Mutating a nanobody against an Alcanivorax glutaredoxin domain-containing protein

Target, a glutaredoxin domain-containing protein from Alcanivorax: MKRLVTKWKRWFQGSDSPALGRSPAQQRTLDQAGENLTLFFFPSCPFCRKVLREIEHMQLTIECRNIRQDVGARDALKAGGGRTTVPCLLISEGEQVQWLYESSDIVRFLRAWSASVLSG

Starting nanobody, numbered sequentially like the target: QVQLVESGGGLVQAGGSLRLSCAASRRTSLFLGMAWFRQAPGKEREFVAKISWFAAFTTYGDSVKGRFTISRDNAEYLVYLQMDSLKPEDTAVYYCAAEAFIPGLNSGEEYRYWGQGTQVTVSS

Predicted structure:
Amino acid sequence: MKRLVTKWKRWFQGSDSPALGRSPAQQRTLDQAGENLTLFFFPSCPFCRKVLREIEHMQLTIECRNIRQDVGARDALKAGGGRTTVPCLLISEGEQVQWLYESSDIVRFLRAWSASVLSG
Amino acid sequence: QVQLVESGGGLVQAGGSLRLSCAASRRTSLFLGMAWFRQAPGKEREFVAKISWFAAFTTYGDSVKGRFTISRDNAEYLVYLQMDSLKPEDTAVYYCAAEAFIPGLNSGEEYRYWGQGTQVTVSS
Repeated sequence: MKRLVTKWKRWFQGSDSPALGRSPAQQRTLDQAGENLTLFFFPSCPFCRKVLREIEHMQLTIECRNIRQDVGARDALKAGGGRTTVPCLLISEGEQVQWLYESSDIVRFLRAWSASVLSG
Repeated sequence: QVQLVESGGGLVQAGGSLRLSCAASRRTSLFLGMAWFRQAPGKEREFVAKISWFAAFTTYGDSVKGRFTISRDNAEYLVYLQMDSLKPEDTAVYYCAAEAFIPGLNSGEEYRYWGQGTQVTVSS
């Protein structure tokens, strides 16, 4: 159950990402920071696809939980975020969590977050 | 509304040390980073140090590199500036600032939240 993490990005991102101007060290830093993020989605949702396409384009490694195949994910989203609306990005920092809805906000967050992580 | 509060300023002799703290009062914004700036009388505000929130990446102004250290408390929105080997030219009001993501708003400014400042005076 906990092993239903999206493996697609991991295999795709096994090498350097020079097209994005990233060194291997920068990519490792970004991958580590991405462990704080979890995307709640389902595959047929157009707004979820918008976020997933951005994650792919930016070569991010983010856990993705399908709320229509994983009842635990749907329950966690409802209990923590307050609604089962997707896409939703769970942002964890130690014991603190924040739930970010709306695909356009999520895309803007990922862009600002990755820039901040890489530039310090 | 996020409120940043600095503390730890004071009077210290040259060569001495001080540690500043910056605490955030609310958690409704997603912080991307926090920074220290300083401003001496009659001078422009100067960048001192920055720490990214989701990585341990730090950046320092040239005038303080090797002498100042920025760090954060893992459990709190709390950031420290350790200032060692202080010089009279470090005398200034030190400001804490936060870069935050606000849902529904375009990011137009790098630092949206500022503290009111804490005075650091280094005597010769």

All structures and binding effects here are model predictions, and experiments might show something different.

1. The first round combined Arg27→Thr, Leu32→Thr, Ser52→Lys and Thr59→Leu. It came out far behind in the prediction, with no reliable pose. Binder Leu32 had rested against the target's helical residues Ala112 and Trp113, while the other three only grazed the surface. Shrinking that hydrophobic side chain may have hurt, as might crowding position 52 with lysine.

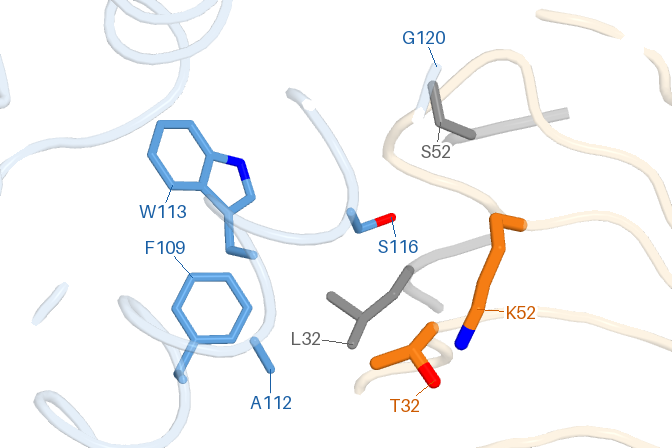
Leu32→Thr and Ser52→Lys near target Ala112, Trp113 and Ser116, with old side chains gray, new ones orange and target residues blue. Dashes in these pictures mark polar contacts in a single prediction; some don't hold up in repeat predictions, and the text doesn't count them.

2. With Gly33→Ala and Phe57→Thr, computed binding went up. In CDR2, Thr57 kept phenylalanine's contacts with target Ser119 and Gly120 and added a hydrogen bond to the Val117 backbone, suggesting that a small polar residue suited this helix end. Ala33 still only brushed target Ser116, and binder Arg72 lost its salt bridge to target Glu93. This became the parent sequence.

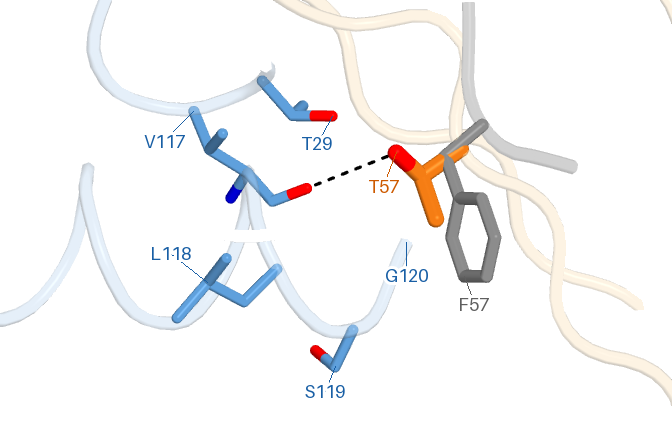
Phe57→Thr beside target Val117, Ser119 and Gly120.

3. A variant carrying Arg26→Thr, Lys50→Tyr, Ile51→His and Ile102→Glu was inferior by the score. The pose shifted, and Tyr50 reached target Trp8, Phe12 and Ser116. However, binder Trp53 and Thr57 lost their hydrogen bonds, and position 102 lost its backbone bond to target Arg108. Those losses may have outweighed the gains, and the parent sequence stayed.

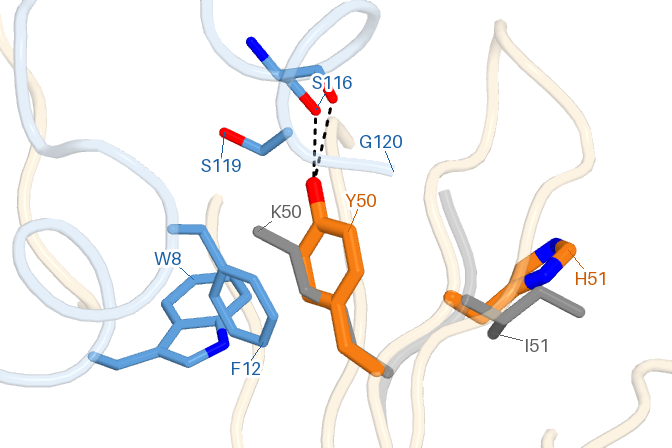
Lys50→Tyr and Ile51→His near target Trp8, Phe12 and Ser116, with the old binder laid onto the new pose.

4. Leu30→Val, Phe54→Thr, Ala55→Arg and Phe101→Leu sent computed binding sharply down. No dependable complex emerged. Binder Leu30 had covered target Ile91, Gln98 and Phe109, Phe54 had met Asn36, Ile91 and Trp113, and Phe101 had lain across Leu100, Asp105, Arg108 and Phe109. Shrinking all three probably left this largely hydrophobic surface poorly filled.

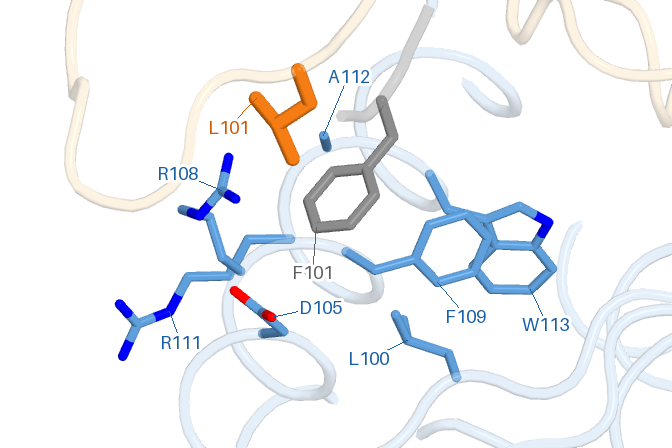
Phe101→Leu, laid onto the earlier pose, near target Leu100, Arg108 and Phe109.

5. Next came Ile51→Met, Ser52→Thr, Ile102→Met and Pro103→Asp, which proved far inferior by the score. The binder could not be placed with confidence. In CDR3, Pro103 had sat against target Leu100. Aspartate would remove the ring's restraint on the loop and bring negative charge near target Asp105, a plausible but unisolated cause.

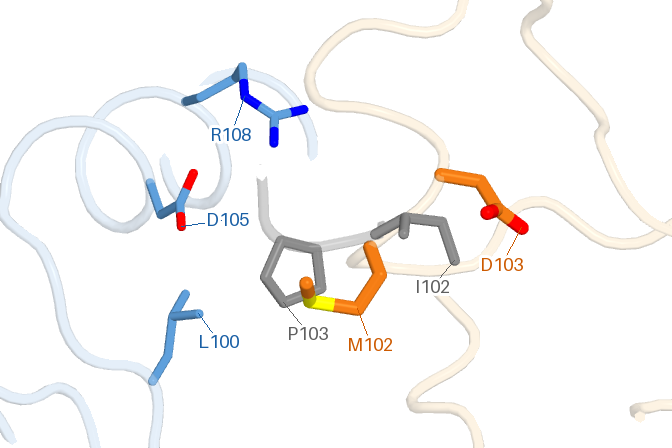
Pro103→Asp and Ile102→Met, laid onto the earlier pose, near target Leu100, Asp105 and Arg108.

6. The pair Leu32→Tyr and Gly104→Ser fell well behind in the prediction, again without a trustworthy pose. Binder Gly104 had bonded to target Asp105 through its backbone, which serine could in principle also do. Tyrosine's bulk may have fitted poorly where leucine met target Ala112 and Trp113.

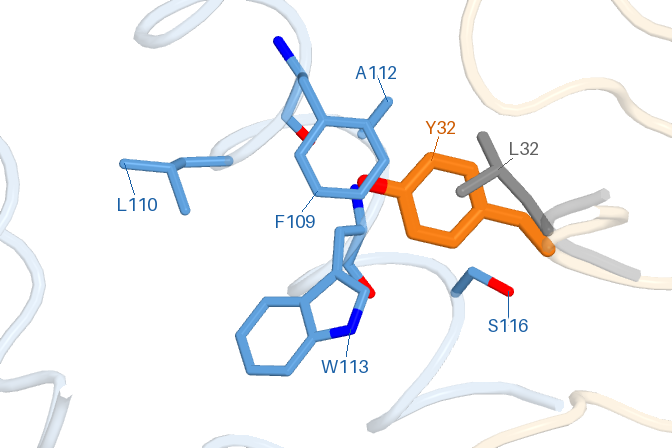
Leu32→Tyr, laid onto the earlier pose, beside target Phe109, Ala112 and Trp113.

7. For Leu30→Lys, Phe101→Ala and Ile102→Leu, computed binding dropped steeply. No convincing pose remained. Binder positions 30 and 101 had both contacted target Phe109, so adding a charge at one and removing the ring from the other likely undermined the same nonpolar patch.

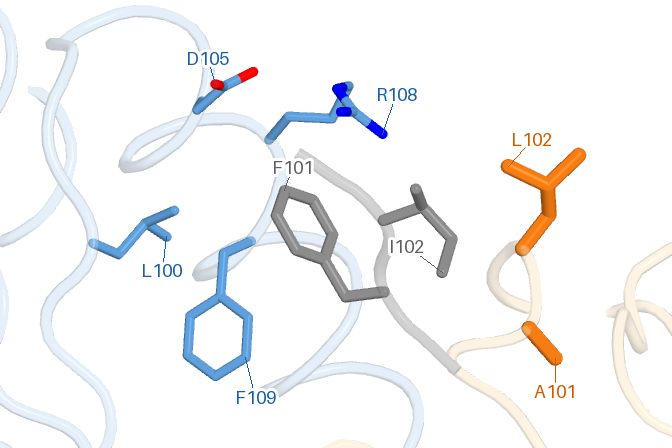
Phe101→Ala and Ile102→Leu, laid onto the earlier pose, near target Leu100 and Phe109.

8. This round brought Leu32→Gly, Gly104→Leu, Asn106→Arg and Ser107→Val, and the result was much inferior by the score. Its placement was too uncertain to read contacts from. Glycine removed the side chain that had lain against target Trp113, and Arg106 risked repelling target Arg108. Either could have contributed.

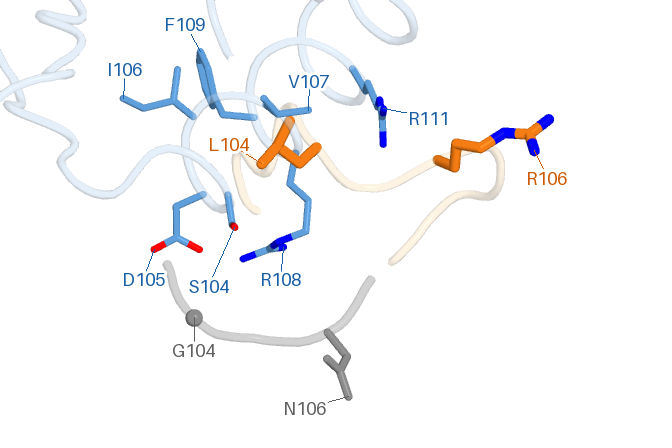
Gly104→Leu and Asn106→Arg, laid onto the earlier pose, near target Asp105 and Arg108.

9. Together, Leu30→Ile, Trp53→Ile, Asn106→Gly and Glu110→Val came out ahead in the prediction. Ile30 preserved the packing with target Ile91, Gln98 and Phe109. Ile53 still touched target Glu93 without tryptophan's hydrogen bond, and binder Arg72 regained its salt bridge to that glutamate, perhaps because it had more room. Gly106 and Val110 made little or no contact. No single mutation could be credited, and all four entered the parent sequence.

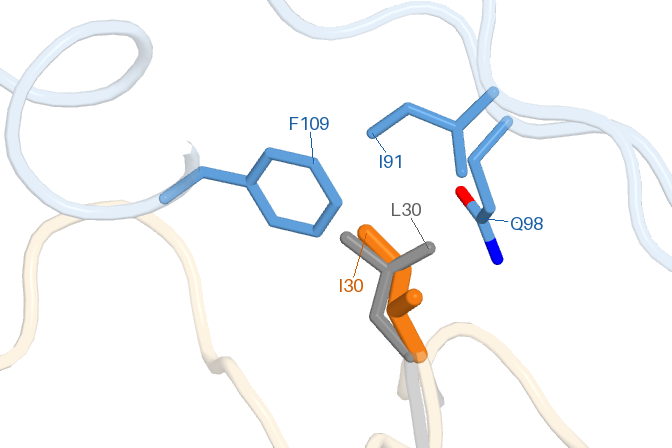
Leu30→Ile against target Ile91, Gln98 and Phe109.

10. Ser29→Gly, Ser52→Asn and Arg112→Ile gave a design that was superior by the score. Gly29 made a backbone hydrogen bond to target Gln98, and Asn52's amide bonded to both the backbone and side chain of target Ser116. Ile112 settled against target Lys9 and Phe12, where arginine had made no steady contact. The pose shifted, bringing binder Ala33 and Ala35 onto target Phe12 and binder Phe37 onto target Trp8. That added coverage apparently outweighed hydrogen bonds lost by binder Thr57 and Thr59. These mutations were carried forward.

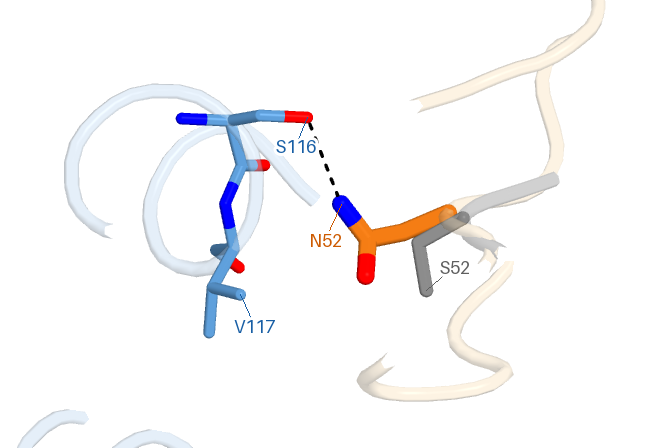
Ser52→Asn beside target Ser116 and Val117, with the old binder laid onto the new pose.

11. After Ile102→Val and Leu105→Gly, computed binding was essentially unchanged. Binder position 102 had no steady contact before or after, and position 105 kept its backbone bond to target Asp105, which needed no side chain. The parent sequence was retained.

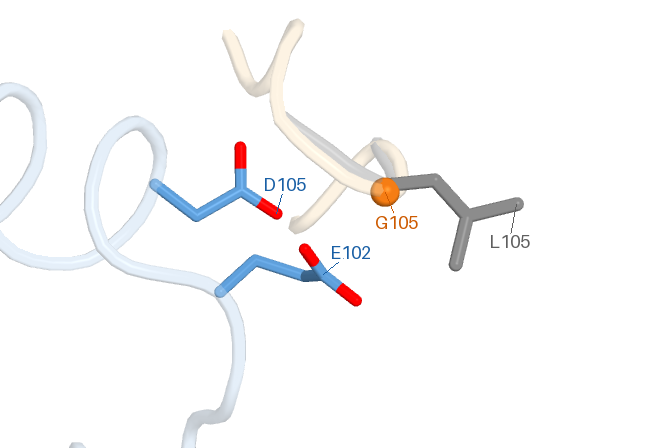
Leu105→Gly near target Glu102 and Asp105.

12. The set Phe54→Leu, Ala55→Val, Gly106→Asp and Ser107→Arg came out behind in the prediction. Leu54 gained a backbone bond to target Asn36 but lost the ring's packing with Ile91 and Trp113, while Val55 met target Ala33. Binder positions 106 and 107 both lost backbone bonds to target Asp105, and Arg107 sat close to the like-charged target Arg108. Poorer packing and mismatched charge probably both mattered.

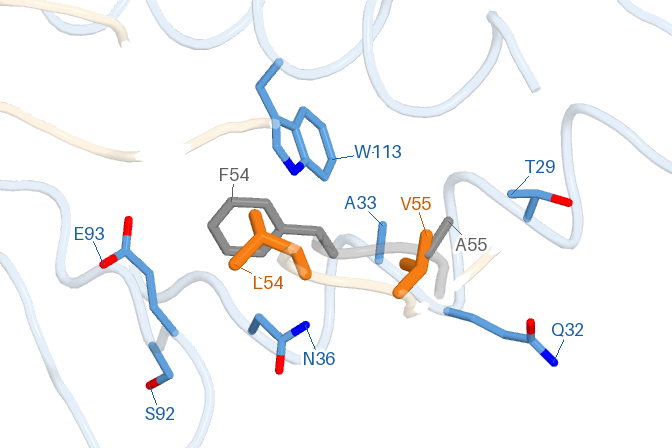
Phe54→Leu and Ala55→Val near target Ala33, Asn36, Glu93 and Trp113.

13. Combining Ile30→Ala with Leu32→Tyr lowered computed binding greatly. Ala30 lost target Ile91 and only skimmed Gln98 and Phe109. Tyr32 kept leucine's contacts and added a hydrogen bond to the target Phe109 backbone, but binder Glu99 lost its bond to target Ser116. The underfilled position 30 was a likely cause, though tyrosine may have shared responsibility.

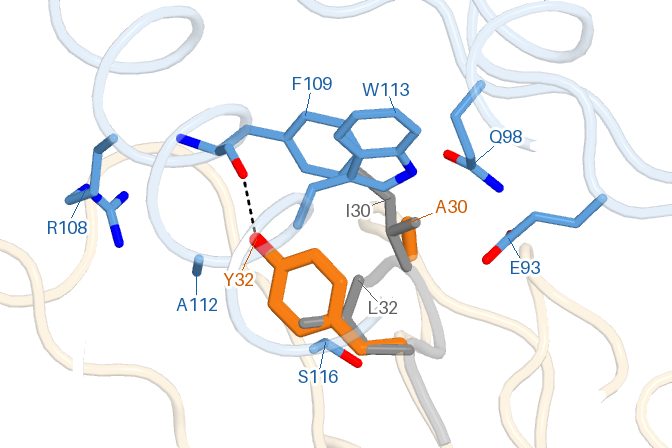
Leu32→Tyr and Ile30→Ala near target Gln98, Phe109 and Trp113.

14. Glu99→Asp, Gly104→Arg, Leu105→Tyr and Tyr113→His left the design about level by the score. The shorter Asp99 still touched target Phe12 but lost hydrogen bonds to Gln13 and Ser116, and binder Glu109 lost its salt bridge to target Arg108. The contacts did not explain why this cost so little. Arg104 and Tyr105 kept their backbone bonds to target Asp105 despite their bulk. The parent sequence stood.

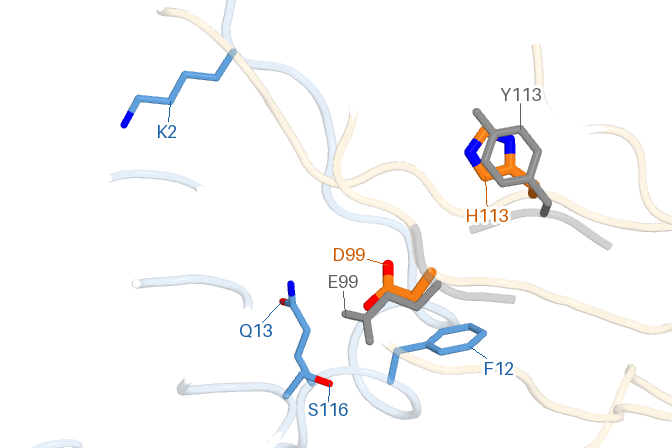
Glu99→Asp and Tyr113→His, with target Phe12, Gln13 and Ser116.

15. Ile30→Phe, Phe101→Gly and Val110→Tyr put the variant far behind in the prediction. Phe30 kept isoleucine's contacts and added target Leu100, while Tyr110 moved from target Lys9 to Phe109 and Ala112. Gly101, however, made no steady contact, and binder residues 104 to 106 lost their bonds to target Asp105. This suggested that Phe101 helped seat the whole CDR3 loop.

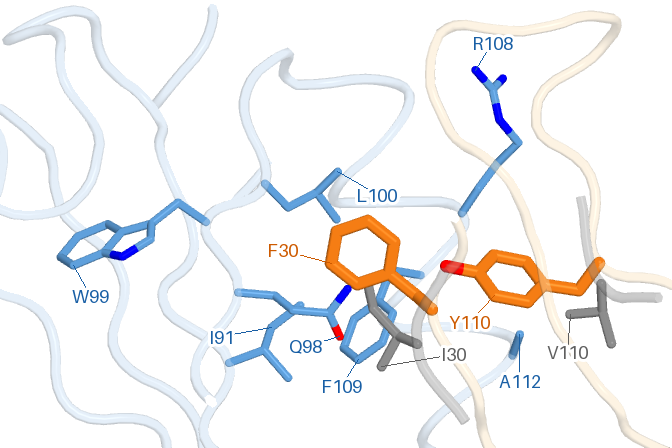
Ile30→Phe and Val110→Tyr near target Ile91, Leu100, Phe109 and Ala112.

The best design overall came from round 10 and carried the mutations of rounds 2, 9 and 10. It was far superior to the start by the score, with a confidently predicted interface.

Final sequence: QVQLVESGGGLVQAGGSLRLSCAASRRTGIFLAMAWFRQAPGKEREFVAKINIFAATTTYGDSVKGRFTISRDNAEYLVYLQMDSLKPEDTAVYYCAAEAFIPGLGSGEVYIYWGQGTQVTVSS

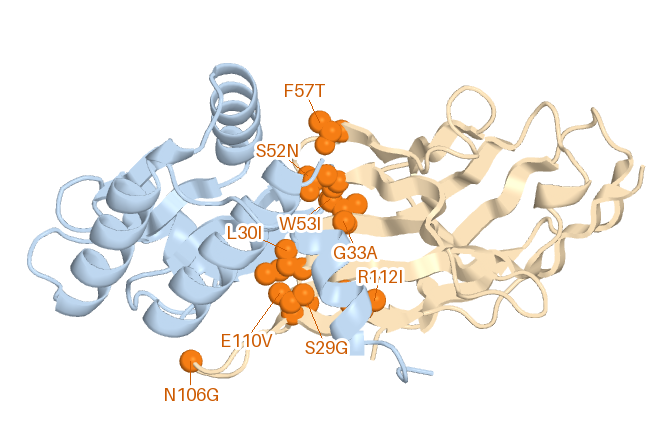
The final complex, with the target pale blue, the binder pale orange and side chains that differ from the start as orange spheres.

For this target, the predictions favored hydrophobic coverage of Ile91, Leu100, Phe109 and Trp113, supplied by isoleucine or leucine at binder position 30, leucine at 32 and phenylalanine at 54 and 101. Every variant that replaced Leu32, Phe54 or Phe101 fell behind, although always alongside other mutations. A second patch, target Trp8, Trp11 and Phe12, was covered by nonpolar binder residues including Ala33, Phe37, Phe47 and Ile112.

Around these patches, the predictions favored a hydrogen-bonding side chain such as Asn52 at target Ser116, binder Arg72 opposite target Glu93, and a CDR3 backbone at 104 to 108 facing target Asp105. Binder positions 104 and 105 tolerated very different side chains. The changes to avoid appeared to be shrinking or charging the hydrophobic anchors and placing like charges beside target Asp105 or Arg108.